# Nanobody replacements against the bacterial UPF0235 protein ENO80_14580

Target, the UPF0235 protein ENO80_14580: MSQWYLKVRLTPRAGRNEVESWDGETLRVRVTAPPAEGQANKACRELLSKALDIPKSAIVLVQGAHSRDKVFRIEQGEPDIVGRFRRQ

Starting binder, a 124-residue nanobody: QVQLQESGGGLVQAGDSLRLSCAASGRTDSLFYMGWFRQAPGKEREFVAGIILLDGVTHYADFVKGRFTISRDNVKNTVYLQMNSLKPEDTAVYYCAAGRTIPGTRPYDNPDYWGQGTQVTVSS

The two are predicted to dock like this:
Amino acid sequence: MSQWYLKVRLTPRAGRNEVESWDGETLRVRVTAPPAEGQANKACRELLSKALDIPKSAIVLVQGAHSRDKVFRIEQGEPDIVGRFRRQ
Amino acid sequence: QVQLQESGGGLVQAGDSLRLSCAASGRTDSLFYMGWFRQAPGKEREFVAGIILLDGVTHYADFVKGRFTISRDNVKNTVYLQMNSLKPEDTAVYYCAAGRTIPGTRPYDNPDYWGQGTQVTVSS
């Protein structure tokens, strides 16, 4: 199976765009974009695309469109979250 | 804590159909997926089919080849495995499994909860 799931806690209106931390269950992400009109969700998807080195089209928001707590389905790549974000 | 109870196993002939059920109880709102594994004597437990409870996406092992279908009843927290065109090679103990959200892992890799298993025996 090529897909995996990523739980995100998104903070909008932050001072910078960053993947902040991973606690073993939830990836904390900060974006400068406001929460309005899906802007923060779009910025989050773009940041994850860069961080995971996969196209945005492979990152699907499946829960939490109107919540800071979100679940994305990731449709390619390996789910090596520890290796990708531990170096922060 | 979640408890899983399988039912529907039994002895059938090759070519027959059988439907397994798995009822989940307890803190079922924390479940991310449910699925079925099987274990034949002397073999390792292997994935059969699964369903992601969040979005309804289903997955099947290659050996299923369209013969089995997983489905769910959202109201009862129950999943079913419809097994058609059964072969003697399908003889195994079938286990229901469930897992909570574990970000950054593939579904089904490390289920948190297991049922006790139900025997399926397919005679030639």

The target site spanned strand residues (W4 to K7, W22, T26, L27, V62, Q63, V71, R73), loop residues (M1 to Q3, G24, E25, G77, E78) and helical residues (P79, D80, V82). Numbering runs sequentially along each chain, with no antibody scheme applied.

All structures and outcomes here were computed, and none was confirmed by experiment. A script chose the replacements and built each candidate on the best design so far. That was initially the starting nanobody, which had no reliable placement on the target.

## F32Y and Y108F

This candidate added a hydroxyl at binder position 32 in CDR1 and removed one at 108 in CDR3. Neither old residue had assignable contacts. The variant was predicted to bind about as tightly as the start, which was retained. Its placement remained uncertain, so little could be learned about either ring.

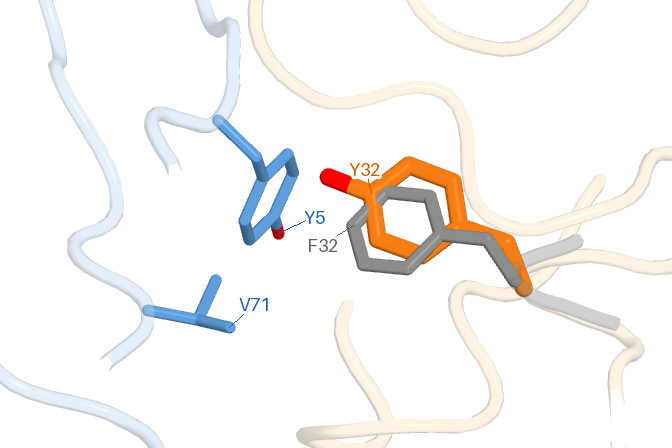
F32Y near target Y5 and V71, with the old side chain gray, the new one orange and target residues blue. Each close-up shows one of several predicted models, with close polar atoms joined by dashes; some don't hold up in repeat predictions, and the text doesn't count them.

## L54E

Binder L54 in CDR2, which had no established partners, became a charged glutamate. The predicted effect on binding was unfavorable, and the replacement was dropped. The model still offered no dependable arrangement, so contacts could not explain the decline.

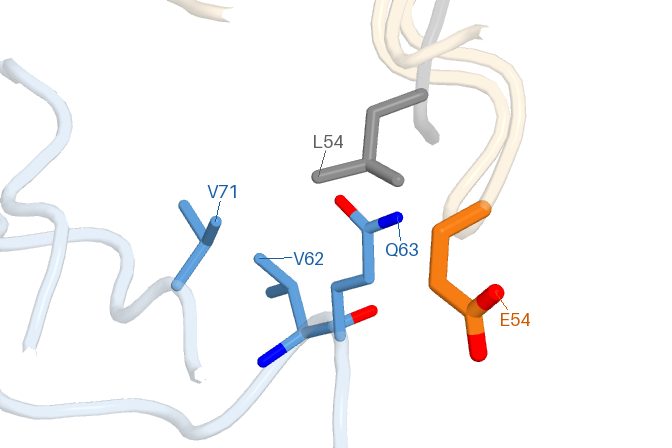
L54E with target V62, Q63 and V71.

## D55W

A bulky tryptophan replaced the small, acidic binder D55 in CDR2, whose contacts were likewise unknown. Judged against the start, D55W conferred diminished predicted binding and was discarded. With neither complex well defined, the cause stayed open.

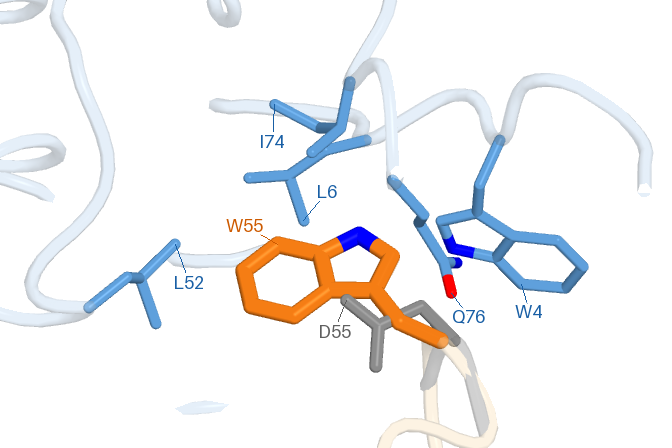
D55W with target W4, L6, L52, I74 and Q76, the old binder superimposed on the new pose.

## I52Q and R106D

These replacements made binder position 52 in CDR2 polar and reversed the charge at 106 in CDR3. Neither original residue had a known partner. Compared with the start, predicted binding came out worse, and both were dropped. No trustworthy complex emerged, and their effects could not be separated.

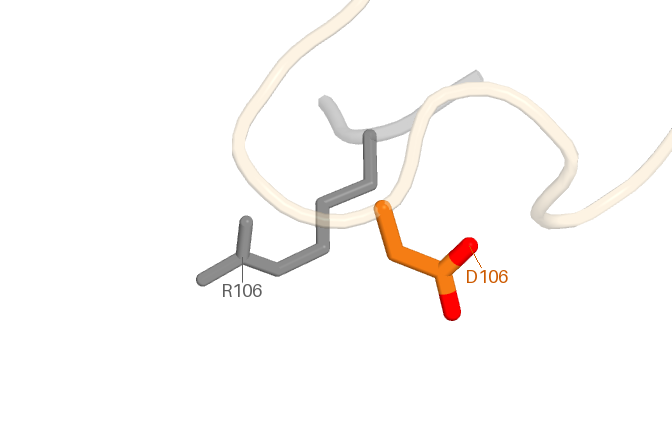
R106D, with the old binder superimposed on the new pose and no target residue near enough to draw.

## L54I

Binder L54, still without defined contacts, became its isomer isoleucine. The resulting complex was predicted to bind more tightly than the start, making this the best design so far.

The nanobody now had a credible placement, with I54 against target V62 and V71. Isoleucine branches nearer the backbone than leucine, which may have suited that valine surface. A greasy patch would also fit the earlier decline with glutamate.

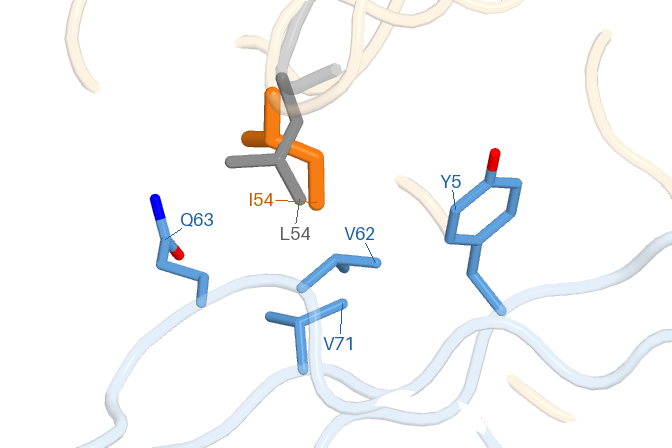
L54I with target Y5, V62, Q63 and V71.

## F32T, D55Y and Y108D

Binder F32 had no consistent contact, and Y108 rested on target M1. Binder D55 hydrogen-bonded to target Y5, packed against Y5 and V62, and formed a salt bridge with R73. The predicted effect of replacing all three was strongly unfavorable, and none was kept.

The placement became unreliable again. Losing the D55 carboxylate was a plausible cause, though the other replacements could have contributed.

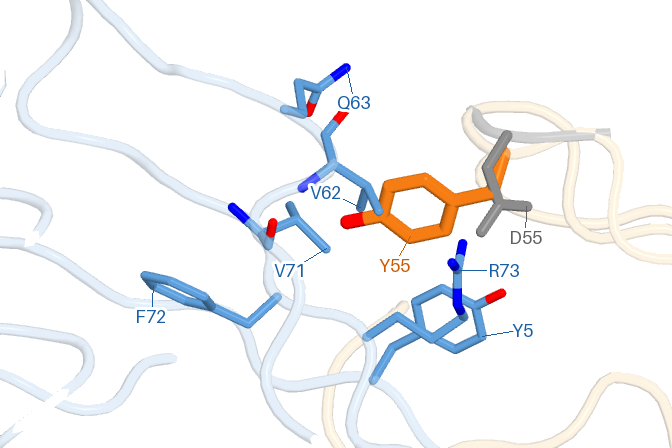
D55Y with target Y5, V62, Q63, V71, F72 and R73, the variant overlaid on the earlier design's pose.

## H59W and R100Y

Binder H59 in CDR2 touched target M1 and hydrogen-bonded to Q3, while binder R100 in CDR3 had no regular partner. Against the best design so far, the two new aromatics reduced predicted binding and were rejected. The complex lost its definition. Tryptophan may have crowded the target's N-terminus, but it was never tested alone.

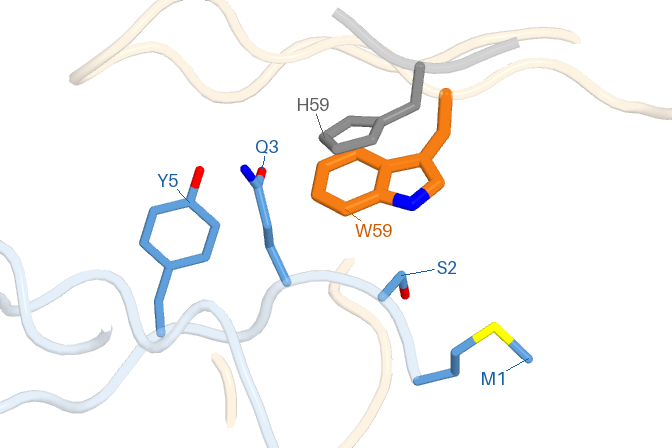
H59W with target M1, S2, Q3 and Y5.

## T101F

Binder T101 in CDR3, which made no lasting contact, became phenylalanine. In the comparison with the best design so far, predicted binding came out better, and F101 was carried forward.

The ring lay against target Y5 and K7, and binder R106 gained contact with target W4. Phenylalanine probably covered surface that threonine could not reach, since a tyrosine ring and a lysine's hydrocarbon stem both make good packing partners.

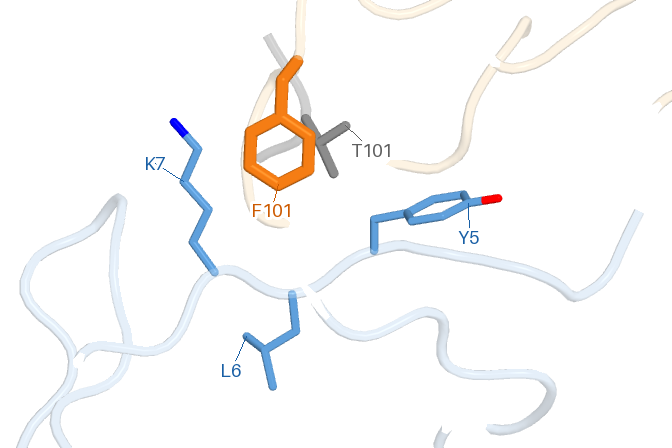
T101F with target Y5, L6 and K7.

## I52V and P103I

Binder I52 leaned on target Y5, and binder P103 in CDR3 on target W22 and E25. With both replaced, the complex was predicted to bind more tightly, and it became the best design so far.

The new residues kept those partners. Binder F101 also reached target E25, while binder I54 lost target V62. Isoleucine may have fitted beside the tryptophan better than proline, but this candidate alone could not apportion the gain.

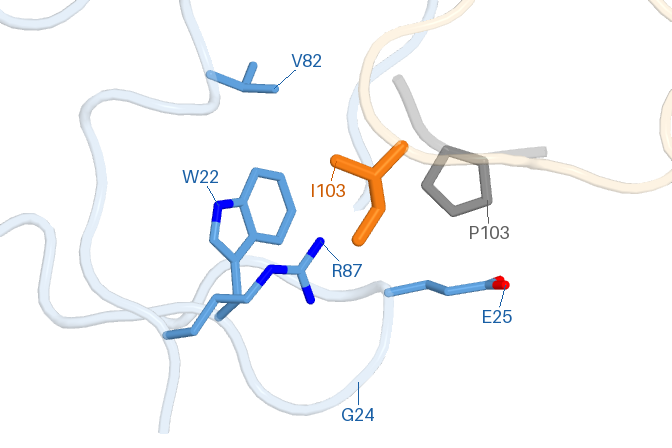
P103I with target W22, G24, E25, V82 and R87.

## D55K and R106L

Binder D55 engaged target Y5, V62 and R73. Binder R106 hydrogen-bonded to the backbone of target S2 and G77, packed against S2, W4 and P79, and formed a salt bridge with E78. The modelled effect on binding was strongly unfavorable, so both replacements were discarded.

No convincing placement survived. Lysine would face a like charge at target R73, and leucine cannot make arginine's polar bonds, so either could have been responsible.

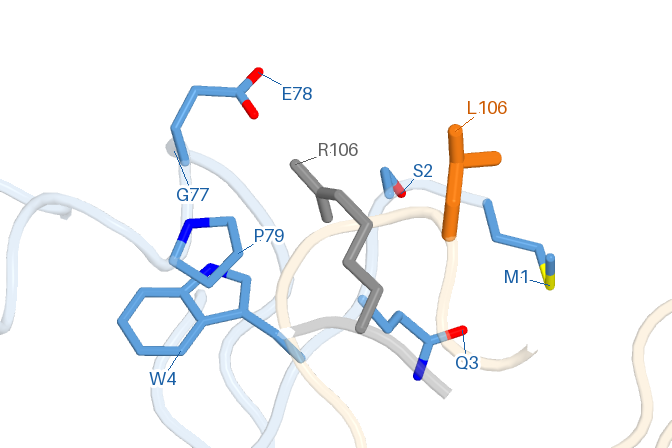
R106L with target M1, S2, Q3, W4, G77, E78 and P79, the variant overlaid on the earlier design's pose.

## F101S

Binder F101, lying across target Y5, K7 and E25, became a small, polar serine. Relative to the best design so far, F101S sharply diminished predicted binding, and phenylalanine stayed.

Serine held no persistent contact. Binder I54 shifted from target Q63 to Y5, and binder R106 lost target W4 while gaining a hydrogen bond to the M1 backbone. As with threonine, the side chain was probably too short to cover this patch.

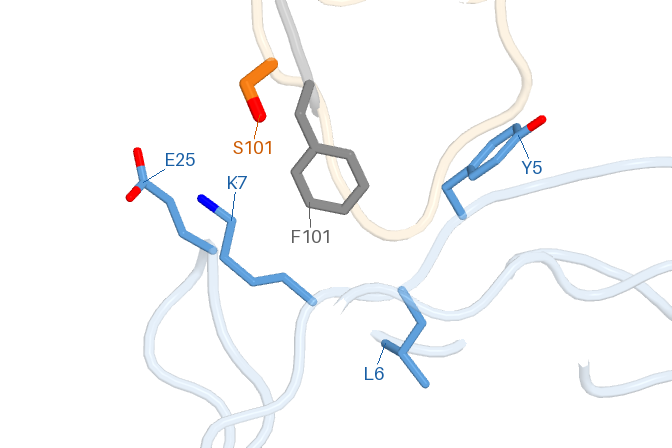
F101S with target Y5, L6, K7 and E25.

## I103P

This candidate returned binder I103, which touched target W22 and E25, to proline while retaining V52. Predicted binding was worse than for the best design so far, so isoleucine remained.

Proline kept target E25 but lost W22, and binder F101 moved from target E25 to V71, among other shifts. This reversal isolated a benefit from I103, plausibly better packing on the tryptophan. The separate value of V52 remained unknown.

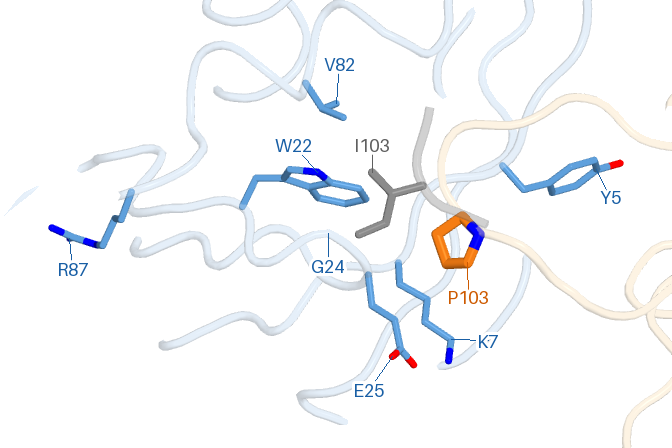
I103P with target Y5, K7, W22, G24, E25, V82 and R87.

## V52F, I54Y and D55P

In the binder's CDR2, V52 touched target Y5, I54 touched Q63 and V71, and D55 engaged Y5, V62 and R73. The triple variant was predicted to bind far less tightly and was set aside.

Its position on the target was uncertain. Two large rings may have overfilled the space, while proline removed the carboxylate and restricted the backbone. No single replacement could be blamed.

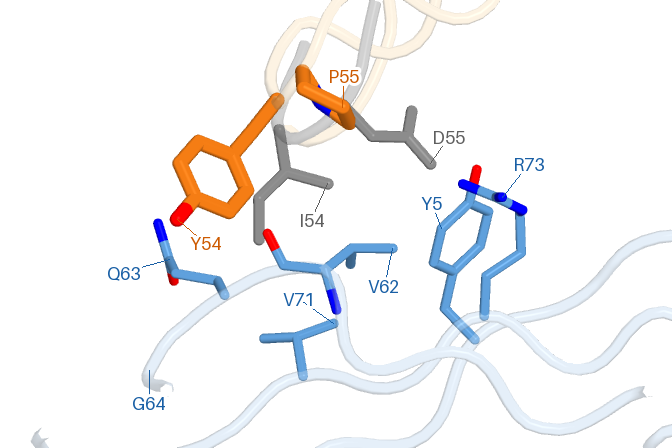
I54Y and D55P with target Y5, V62, Q63, G64, V71 and R73, the variant overlaid on the earlier design's pose.

## I103F

Binder I103, against target W22 and E25, became a larger, aromatic residue. The computed effect on binding was strongly unfavorable, and the replacement was rejected.

F103 touched target K7 and E25 but missed W22. Among other changes, binder H59 lost its hydrogen bond to target Q3. Together with the proline result, this suggested that the spot needed a particular shape, and that hydrophobicity alone was insufficient.

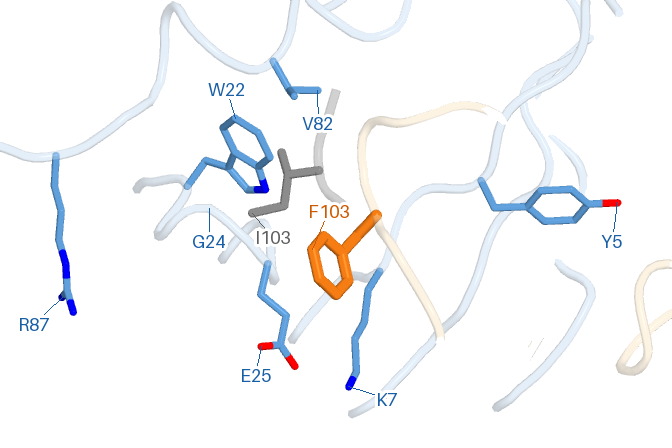
I103F with target Y5, K7, W22, G24, E25, V82 and R87.

## D55H

Histidine replaced binder D55, the partner of target Y5, V62 and R73. Judged against the best design so far, D55H greatly weakened predicted binding, and aspartate stayed.

The nanobody could no longer be placed with confidence. This single replacement showed that position 55 mattered in its own right. Histidine is larger and lacks the negative charge, so it probably could not reproduce the paired hydrogen bond and salt bridge.

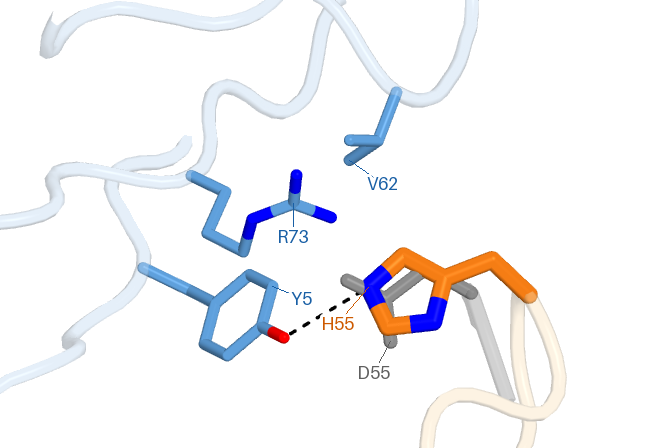
D55H with target Y5, V62 and R73.

## F101L and P107G

Binder F101 covered target Y5, K7 and E25, and binder P107 in CDR3 also rested on target Y5. With both replaced, predicted binding came out far worse, and neither change was kept.

The model found no reliable arrangement. Leucine lacks the flat ring and glycine loosens a loop, so both may have weakened packing around target Y5.

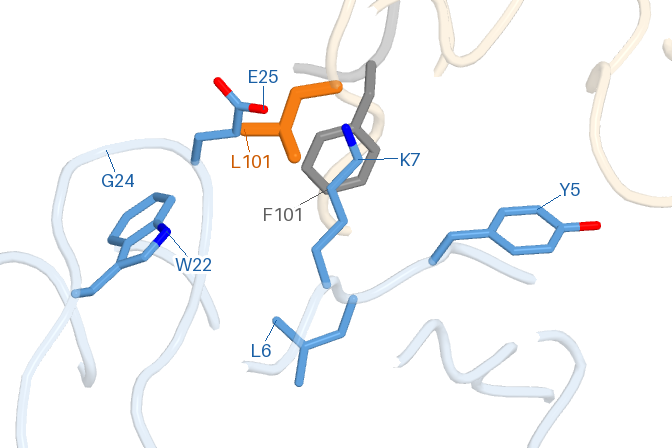
F101L with target Y5, L6, K7, W22, G24 and E25.

## F32E and Y108F

By this stage binder F32 touched target Y5, while Y108 still lay on target M1. The variant was predicted to bind more tightly and became the best design so far.

E32 packed against target K7 and formed a salt bridge with it, and F108 kept M1. Binder R100 gained a salt bridge with target E25, while binder F101 traded E25 for V71. The new charge pairs offered a likely explanation, although neither replacement was tested alone.

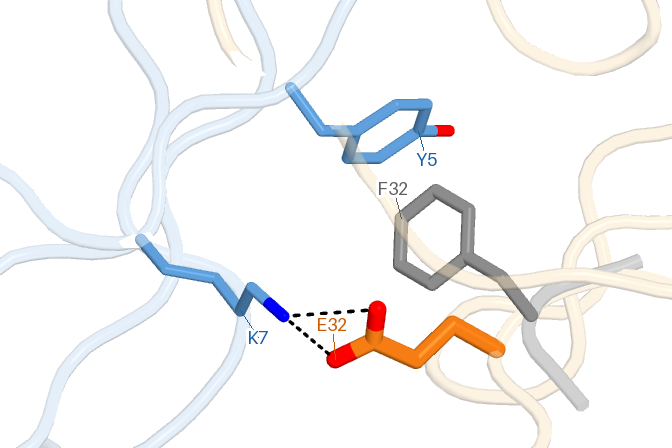
F32E with target Y5 and K7.

## L31I, I54V and P111F

Binder I54 sat against target V62 and V71, whereas L31 in CDR1 and P111 in CDR3 had no stable contacts. The predicted effect on binding was favorable, and all three replacements were carried forward.

V54 touched target V62 and Q63, and binder I103 gained target V82. I31 and F111 still had no consistent partners. Valine preserved branching near the backbone, but the contacts did not reveal which replacement helped.

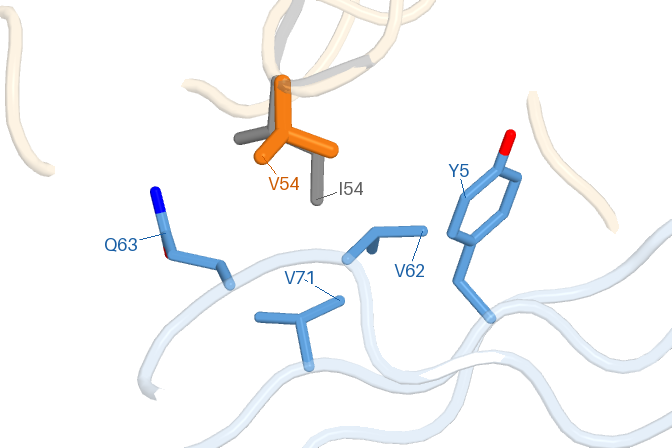
I54V with target Y5, V62, Q63 and V71.

## F101V and I103P

Binder F101 touched target Y5, K7 and V71. Binder I103 nestled among target L6, W22, G24, E25, T26 and V82, with a backbone-to-backbone hydrogen bond to G24. Against the best design so far, the pair conferred much weaker predicted binding and was dropped.

V101 made no sustained contact, and P103 kept only target W22 and G24, without the hydrogen bond. Binder E32 lost its packing on target K7, and binder R100 came near that like charge. Valine's short reach and proline's missing backbone NH probably both contributed.

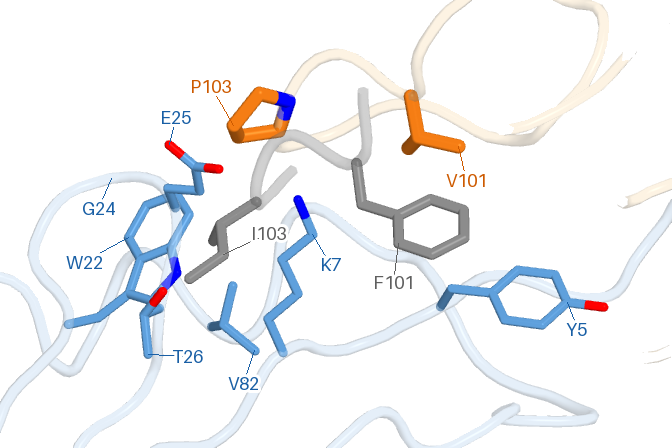
F101V and I103P with target Y5, K7, W22, G24, E25, T26 and V82.

## The resulting design and the target's preferences

The overall best design carried L31I, F32E, I52V, L54V, T101F, P103I, Y108F and P111F. It was predicted to bind far better than the start, with a confidently modelled interface.

Final sequence: QVQLQESGGGLVQAGDSLRLSCAASGRTDSIEYMGWFRQAPGKEREFVAGIVLVDGVTHYADFVKGRFTISRDNVKNTVYLQMNSLKPEDTAVYYCAAGRFIIGTRPFDNFDYWGQGTQVTVSS

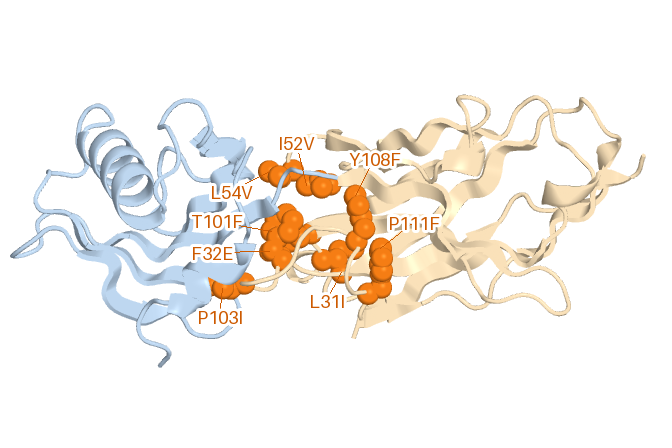
The final complex, with the target pale blue, the binder pale orange and side chains that differ from the start shown as orange spheres.

The predictions most clearly favored three binder residues: a small acid, D55, between target Y5 and R73; an aromatic ring, F101, over target Y5 and K7; and a branched aliphatic, I103, beside target W22 and G24. At binder position 54, they favored isoleucine or valine against target V62.

Other preferences rested on combined replacements and were less certain. Binder E32, R100 and R106 supplied charges opposite to target K7, E25 and E78, respectively. Binder V52 and P107 packed around target Y5, while H59 and F108 covered target M1.

The predictions argued against giving up the aspartate at binder position 55, shrinking the side chain at 101, placing proline or phenylalanine at 103, or putting glutamate at 54. More tentatively, they disfavored bulky rings in CDR2 and removing the arginine at 106.